# Mutating a nanobody against an IclR-ED domain-containing protein

The target is an IclR-ED domain-containing protein from unclassified Acidobacteriota.

Target sequence: MGSRAIDGLDLRGRARPYLDRLQDKFGETVFFCILDEGQVFYVEKVESQRSVRTACTVGSRAPAYCTAVGKAMLAELPDAEVNKIIHRWKLKPVTRNTITTASALKDELKAARTRGYAIDDEEKEEGLRCVGAAVRSHSGKLAAAMSISGPAFRMTKERVPEIGQAVMRAANELSAELGYEGRPLEVVRKAAGQSGLRSEPGESRPFFRAQ

Starting nanobody, numbered sequentially along the chain: QVQLVESGGGLVQAGDSLRLSCAASGRSISDYPMAWFRQAPGKEREFVAAISKGSSLTYYADSVRGRFTISKDNAKNTVNLRMNSLKSEDTAIYYCAAGSGRFYGGVINPGEYDYWGQGTQVTVSS

Predicted starting complex, target first:
């Protein structure tokens, strides 16, 4: 019996209320994931009630580089660890939007860290858009990530900032519940409570890489 | 070029469950959006369920939503349809299909699918 298994069970139970509230608010599938051996591992979900919906099985794996939860988690890792994951799994093209170079991925991870959430903009599959944010333990180490995922025709680019803030807030609240003191990110402080600070009214066009 | 062969049909009672399987050969199912259609006697072929190329999205006809589950098994190169809480109106020949269209509204149109199986009969008695 490993402490990872015990910690994982406790973490799932603590996460569930946050996942439920996100699904209730937005109506899309909500996932809770960990990073295991450089891949996303799905540990919990609250599934959408809609006829067209995201279909991912708890217990399955996915690439980190082209998923919102994966990029959210990679953004919290040291560069050396990200490099090892890139080297091991490669950045294979899956769609025309997939990020396929290390430098482009690192730019995207930096943007995700600054924003407070990551975006999968049809990178894993055409027609799928997801938003995810990382959860940290009391030690500040990466613990997990949560996401909201759905078809791009409902998960529109115009909705992403609202959804992103909600996922980020839920992830940060869970992190605080776990004892994490909070991220010292300028985005969190600048965006806290000020409606007039939608960071970049004139930059809403690309919520994935600026490129 | 892909060939599709359905199996798993049969006679069941209302309320029962049944699992259909569609074995593909020639090409990998990971290259295609896949769907199940059905056709009752004297009726037109109707959409049942579809799954996207990468399996990240599913779409269900309203009549089967919540009761049927479509899935892919890439290792076995099969597309499956698990049918729970079967009703007499589910009686039909069920067809597996593979296409190349976008995974949205077009997915319900039989004309978006290039390859079809020969079908498997499902009969639900009350």
């Amino acid at each position: 019996m490993g402490s990872r298994a015990i910690d994982g069970l406790d973490l799932r139970g603590r996460a569930r209320p946050y996942l439920d509230r996100l699904q209730d608010k937005f109506g899309e599938t909500v996932f809770f994931c960990i990073l295991d051996e450089g891949q996303v591992f799905y540990v919990e979900k609250v599934e959408s009630q809609r006829s067209v919906r995201t279909a991912c099985t708890v217990g399955s794996r996915a690439p980190a580089y082209c998923t919102a939860v994966g990029k959210a988690m990679l953004a919290e890792l040291p560069d050396a660890e990200v490099n090892k994951i890139i080297h091991r799994w490669k950045l294979k093209p899956v769609t025309r939007n997939t990020i396929t170079t290390a430098s482009a991925l690192k730019d995207e991870l930096k943007a995700a860290r600054t924003r407070g959430y990551a975006i999968d903009d049809e990178e894993k599959e055409e027609g799928l858009r997801c938003v995810g944010a990382a959860v940290r333990s009391h030690s500040g180490k990466l613990a997990a990530a949560m996401s909201i995922s759905g078809p791009a025709f409902r998960m529109t680019k115009e909705r992403v900032p609202e959804i992103g803030q909600a996922v980020m807030r839920a992830a940060n609240e869970l992190s605080a519940e776990l004892g994490y003191e909070g991220r010292p990110l300028e985005v969190v402080r600048k965006a806290a409570g000020q409606s007039g600070l939608r960071s970049e009214p004139g930059e809403s066009r690309p919520f994935f890489r600026a490129q | 070029q892909v060939q599709l062969v359905e199996s798993g049909g049969g006679l069941v009672q209302a309320g029962d469950s049944l699992r259909l399987s569609c074995a593909a050969s020639g090409r990998s199912i990971s290259d295609y959006p896949m769907a199940w259609f059905r056709q009752a006697p004297g009726k037109e072929r109707e959409f049942v369920a579809a799954i996207s190329k990468g399996s990240s999205l599913t779409y269900y006809a309203d009549s089967v939503r919540g009761r049927f589950t479509i899935s892919k098994d890439n290792a076995k190169n099969t597309v499956n349809l698990r049918m729970n809480s079967l009703k007499s109106e589910d009686t039909a020949i069920y067809y597996c299909a593979a296409g190349s269209g976008r995974f949205y509204g077009g997915v319900i149109n039989p004309g978006e699918y290039d390859y079809w199986g020969q079908g498997t009969q499902v009969t639900v008695s009350s």

Every structure here is modeled, and every statement about binding is a prediction drawn from those models, not a measurement.

## Round 1: p.Ser56Glu/p.Gly99Thr/p.Tyr104Ser

These mutations leave predicted binding essentially unchanged, so the starting design is kept. In the binder's CDR2 loop, Glu56 trades serine's side-chain hydrogen bonds to target Lys124 and Glu125 for a salt bridge with Lys124 and packing that reaches Leu128. In CDR3, Ser104 loses tyrosine's contact with target Phe153, and Thr99 makes no lasting contact. Gains and losses may cancel.

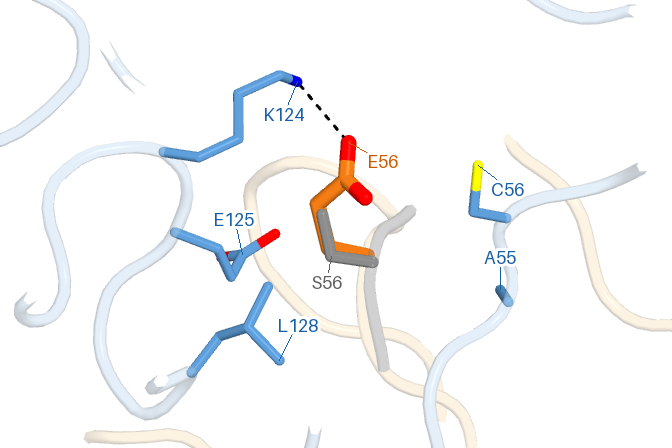
The p.Ser56Glu site with target Lys124, Glu125 and Leu128; close-ups show the old side chain in gray, the new in orange and target residues in blue. In every panel, a dashed line is a polar contact in that particular model; only those that persist from model to model count as bonds in the text.

## Round 2: p.Gly54Asn/p.Tyr59Leu

With both CDR2 mutations, the nanobody is predicted to bind more tightly and becomes the best design so far. Asn54 keeps glycine's backbone hydrogen bond to target Glu125, packs against that residue and adds a hydrogen bond to the Lys124 backbone. Leu59 rests on target Ser51 and Val52 as tyrosine did, although binder Tyr60 loses its backbone bond to Ser51. The added amide is a plausible source of the gain, but it is not tested alone.

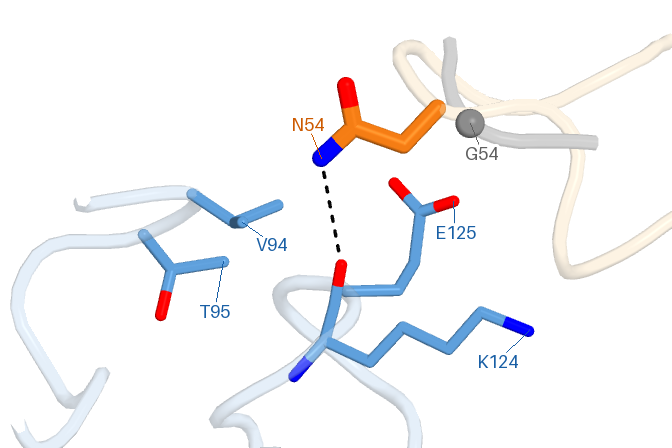
The p.Gly54Asn site beside target Val94, Thr95, Lys124 and Glu125.

## Round 3: p.Ser55Glu/p.Tyr104Asn

Predicted binding stays about level, and neither mutation is retained. Binder position 55 bonds to target Glu125 through its backbone, which glutamate can do as well as serine. Asn104 packs against target Phe153, which tyrosine only grazes in the best design so far, without evident benefit.

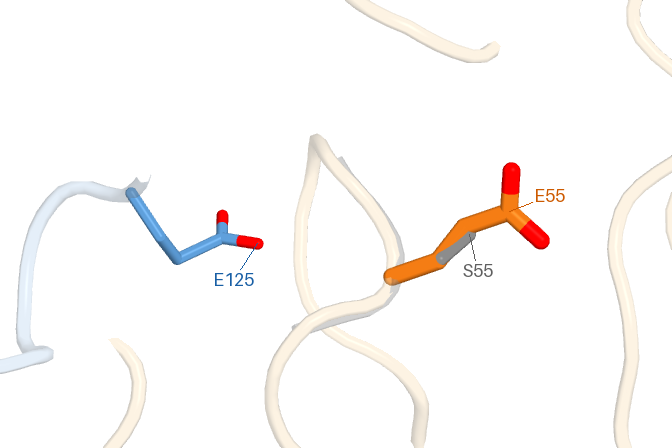
The p.Ser55Glu site with target Glu125.

## Round 4: p.Ser52Lys/p.Leu57His/p.Tyr104Ser

Predicted binding is sharply reduced, and the variant is discarded. No reliable pose emerges, so only the former contacts can be read. Binder Ser52 hydrogen-bonds to target Glu125, while Leu57 lies against Thr54, Leu128 and Pro151. A long lysine may not fit serine's space, and polar histidine may suit leucine's largely nonpolar patch poorly.

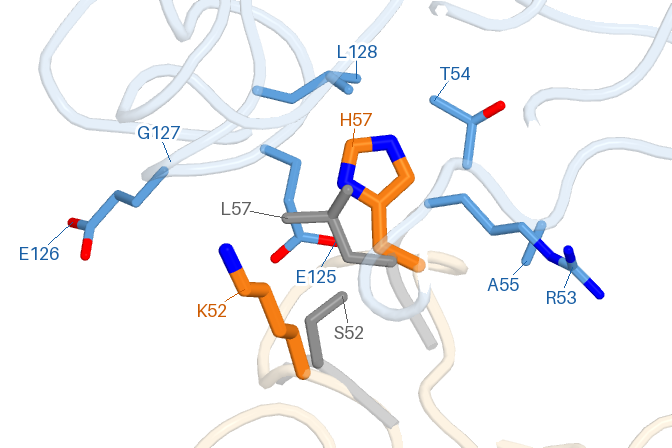
The p.Leu57His and p.Ser52Lys sites laid onto the earlier pose, near target Thr54, Glu125 and Leu128.

## Round 5: p.Ser52Gly/p.Leu57Tyr/p.Thr58Asn

This variant is predicted to bind far more weakly and is dropped. Its placement on the target is uncertain. Gly52 removes the hydroxyl that bonded to target Glu125, and Tyr57 puts a larger ring in leucine's place. Asn58 replaces a threonine that paired with the target's Arg53 backbone and touched Ala55. Any of these could contribute.

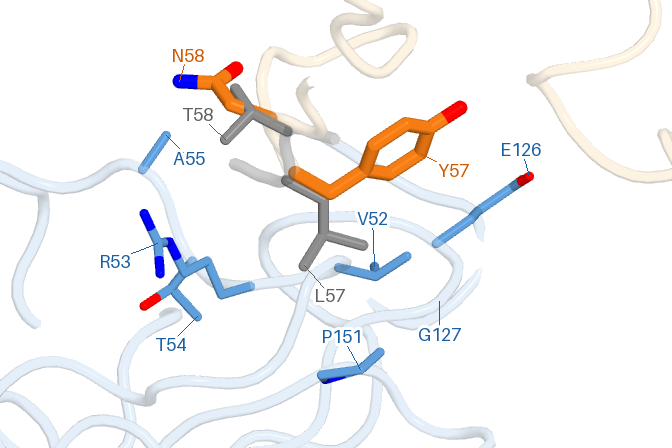
The p.Leu57Tyr and p.Thr58Asn sites laid onto the earlier pose, near target Arg53, Ala55 and Pro151.

## Round 6: p.Ser56Leu/p.Thr58Val/p.Tyr104Ser/p.Gly105Arg

Predicted binding is improved, and all these mutations carry forward. Leu56 gives up serine's side-chain hydrogen bond but keeps the backbone bonds to target Ala55 and Glu125, and it packs across Lys124, Glu125 and Leu128. Val58, similar to threonine in shape, preserves the contacts with Arg53 and Ala55.

In CDR3, Ser104 only skims target Phe153, while Arg105 packs against the ring where glycine made no lasting contact. Broader packing may explain the gain, though no single mutation can be credited.

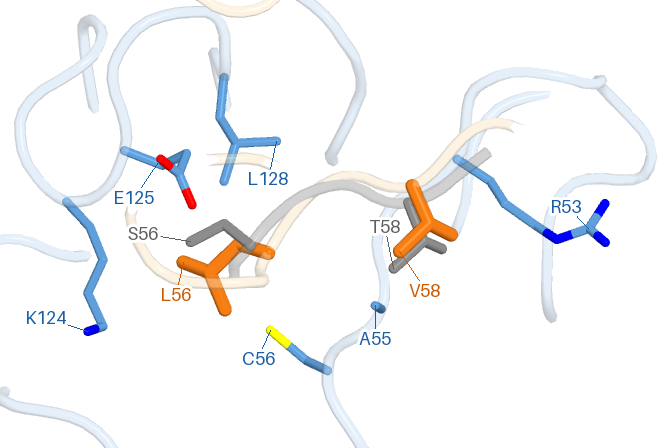
The p.Ser56Leu and p.Thr58Val sites with target Arg53, Ala55, Lys124, Glu125 and Leu128.

## Round 7: p.Pro33Ile/p.Leu59Tyr/p.Gly106Asp

The resulting nanobody is predicted to bind more tightly and is now the best design so far. Restored Tyr59 covers target Ser51 and Val52 as leucine did, and binder Tyr60 regains its backbone bond to Ser51. Binder Arg102 stops packing against target Glu126. Neither Ile33 in CDR1 nor Asp106 in CDR3 holds a steady target contact, so any contribution from them is probably indirect.

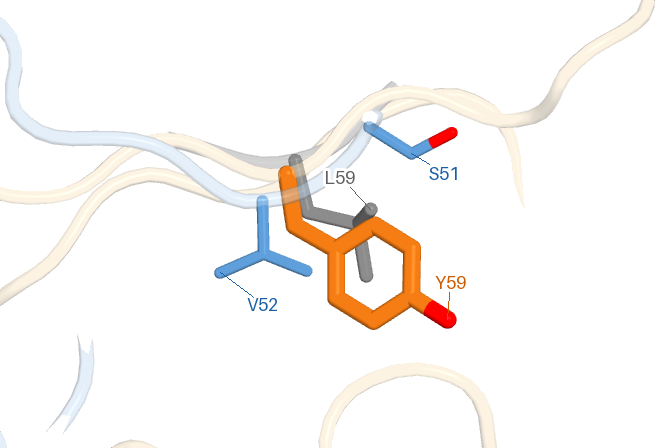
The p.Leu59Tyr site with target Ser51 and Val52.

## Round 8: p.Leu57Phe/p.Val58Pro/p.Ser104Tyr/p.Arg105Gly

Predicted binding falls steeply, and the round 7 design stays. The model finds no dependable pose. Phe57 may be too bulky for leucine's site against target Gly127, Leu128 and Pro151. Proline lacks a backbone NH, so Pro58 could disrupt the pairing with target Arg53. The reversions at 104 and 105 also remove the arginine that lay against target Phe153.

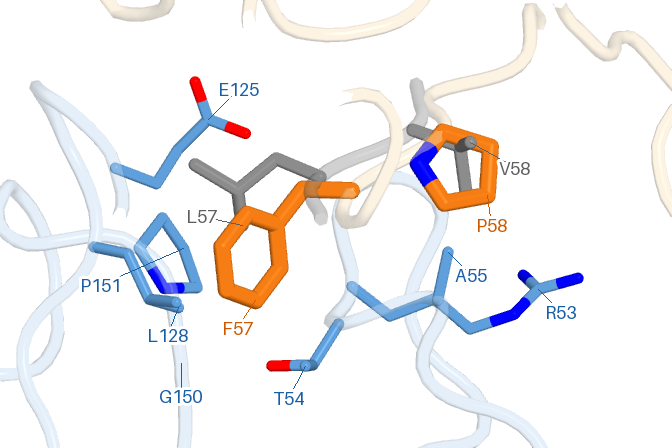
The p.Leu57Phe and p.Val58Pro sites laid onto the earlier pose, near target Arg53, Leu128 and Pro151.

## Round 9: p.Leu57Asp/p.Arg102Lys/p.Arg105Leu

Here predicted binding is reduced, and the mutations are not kept. The nanobody moves to a different pose. Asp57 leaves the nonpolar patch and forms a salt bridge with target Arg113. Lys102 loses arginine's salt bridge with target Glu122 and only brushes Arg115, Tyr117 and Pro161, while Leu105 lies on Ala111 and Thr114 instead of Phe153. The cost of burying a charge at 57 may disfavor the original pose.

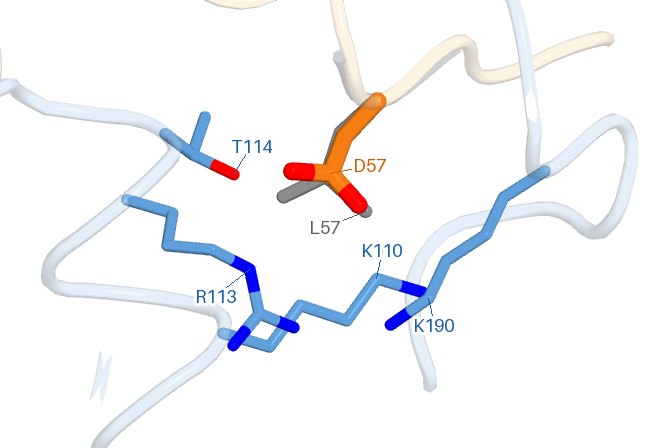
The p.Leu57Asp site, with the old binder laid onto the new pose, near target Lys110, Arg113 and Thr114.

## Round 10: p.Leu56Arg/p.Tyr59Val

This pair makes no clear difference to predicted binding and is set aside. Arg56 keeps the backbone bonds and the packing on target Lys124 and Glu125, but loses Leu128 and brings a positive charge near Lys124. Val59 still meets target Ser51 and Val52; binder Tyr60 loses its bond to Ser51, while Phe103 gains contact with Val52. Both mutated positions appear fairly tolerant.

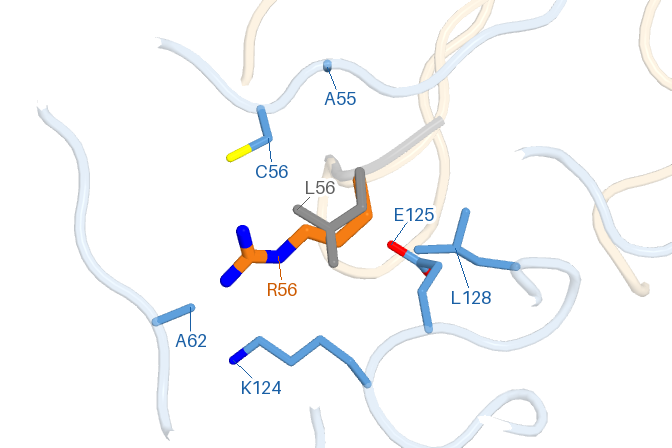
The p.Leu56Arg site with target Ala55, Lys124, Glu125 and Leu128.

## Round 11: p.Ser55Leu/p.Arg102Leu

The variant is predicted to bind more weakly, so the round 7 design remains. Leu55 preserves the backbone bond to target Glu125. Leu102 packs against target Glu126 but cannot replace arginine's salt bridge with Glu122. Losing that ion pair is the likelier cause, even though the mutation also removes a positive charge near target Arg129.

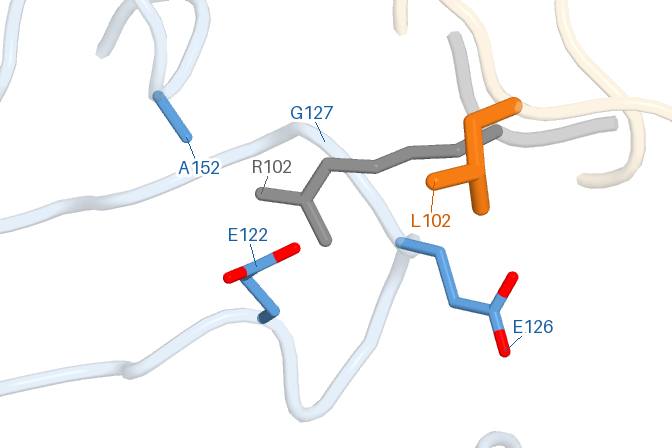
The p.Arg102Leu site with target Glu122, Glu126, Gly127 and Ala152.

## Round 12: p.Val107Ser/p.Ile108Asn

Predicted binding is improved, making this the best design so far. Both mutations replace nonpolar CDR3 side chains with polar ones, and neither position steadily touches the target before or after. Elsewhere, binder Arg102 comes close to the like-charged target Arg96, and binder Arg65 stops packing against Ser51. The contacts do not explain the gain.

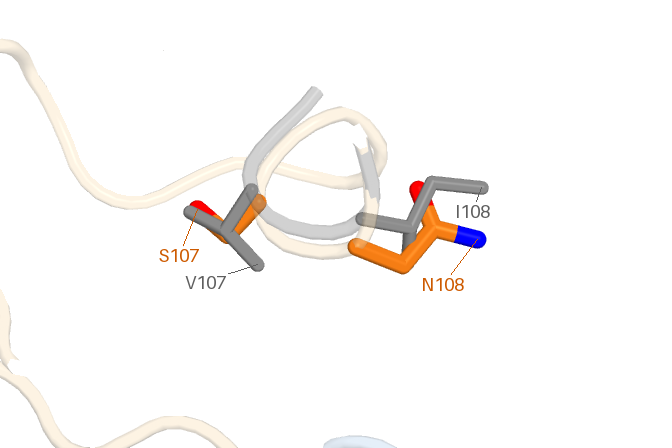
The p.Val107Ser and p.Ile108Asn sites, with no target residue close enough to be drawn.

## Round 13: p.Lys53Asn/p.Asn54Asp/p.Tyr59Gln

A large reduction in predicted binding follows, and the variant is rejected. Asn53 loses lysine's salt bridge with target Glu126. Asp54 loses asparagine's hydrogen bond to the Lys124 backbone and sets a negative charge beside Glu125. Gln59 maintains the packing on target Ser51 and Val52. Shifting CDR2 toward negative charge probably suits this acidic target loop poorly.

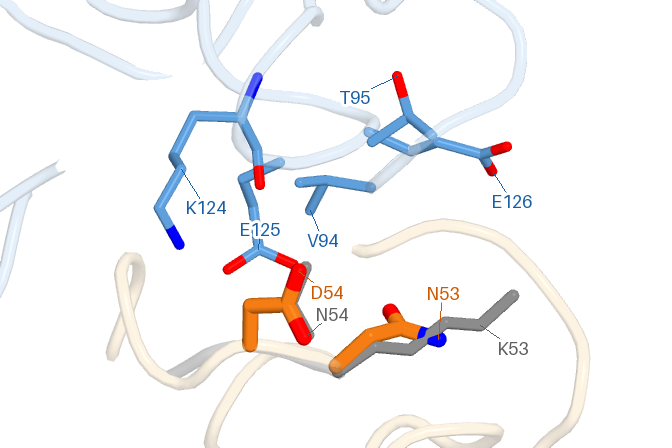
The p.Asn54Asp and p.Lys53Asn sites with target Lys124, Glu125 and Glu126.

## Round 14: p.Leu56Ser/p.Gly99Asp/p.Ser104Tyr

This combination is predicted to bind much more weakly and is not carried forward. Ser56 recovers its hydrogen bonds to target Lys124 and Glu125 but gives up leucine's packing on Lys124 and Leu128. Tyr104 packs against target Phe153, and Asp99 has no steady contact. The lost packing may matter, as might an effect of Asp99 on loop shape, but the contacts alone do not account for so large a drop.

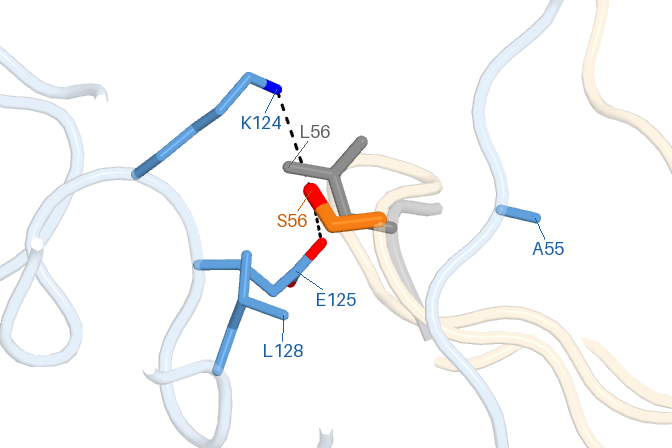
The p.Leu56Ser site with target Ala55, Lys124, Glu125 and Leu128.

## Round 15: p.Leu56Phe/p.Arg105Lys

Predicted binding is effectively unchanged, and the round 12 design is kept. Phe56 retains the backbone bonds and packs against target Lys124 and Glu125, though not Leu128. Lys105 lies against target Phe153 as arginine did, suggesting that either long, positive side chain can serve.

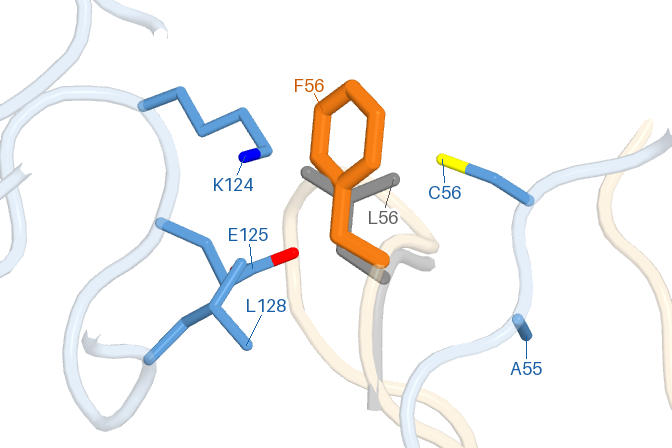
The p.Leu56Phe site with target Ala55, Lys124, Glu125 and Leu128.

## The final design

The best design overall comes from round 12. It has a confidently modeled interface and is predicted to bind far more tightly than the start. It carries p.Pro33Ile/p.Gly54Asn/p.Ser56Leu/p.Thr58Val/p.Tyr104Ser/p.Gly105Arg/p.Gly106Asp/p.Val107Ser/p.Ile108Asn.

Final sequence: QVQLVESGGGLVQAGDSLRLSCAASGRSISDYIMAWFRQAPGKEREFVAAISKNSLLVYYADSVRGRFTISKDNAKNTVNLRMNSLKSEDTAIYYCAAGSGRFSRDSNNPGEYDYWGQGTQVTVSS

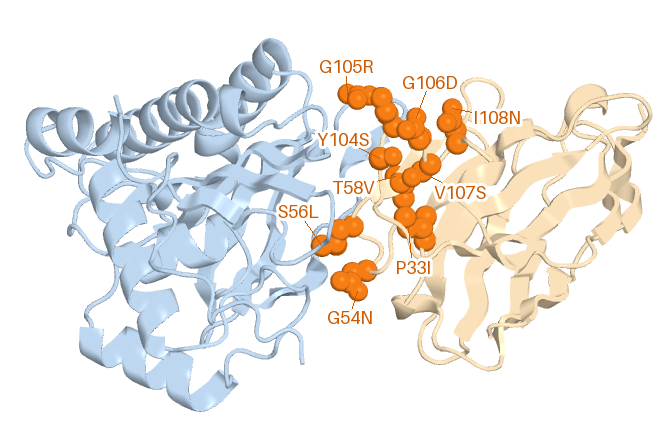
The final complex, with the target in pale blue, the binder in pale orange and side chains that differ from the start as orange spheres.

## What this target wants from a binder

The predictions favor an interface carried by CDR2, with binder residues 52–56 holding target Glu125, and the backbones of 56, 58 and 60 pairing with target Ala55, Arg53 and Ser51. Around the acidic loop, they favor small, polar Ser52, positive Lys53 and neutral Asn54. Position 56 accepts leucine, phenylalanine or arginine, all long enough to pack against target Lys124. Valine or threonine suits 58, and 59 tolerates several side chains.

Leu57, against target Leu128 and Pro151, appears worth preserving: every variant replacing it loses or changes the modeled pose, although each also carries other mutations. In CDR3, the predictions favor Arg102 near target Glu122, arginine or lysine at 105 against Phe153, and polar residues at 107 and 108.

The same models, always judging mutations in combination, argue against replacing Ser52 or Arg102, placing a ring or a charge at 57, using proline at 58, and adding negative charge at 54.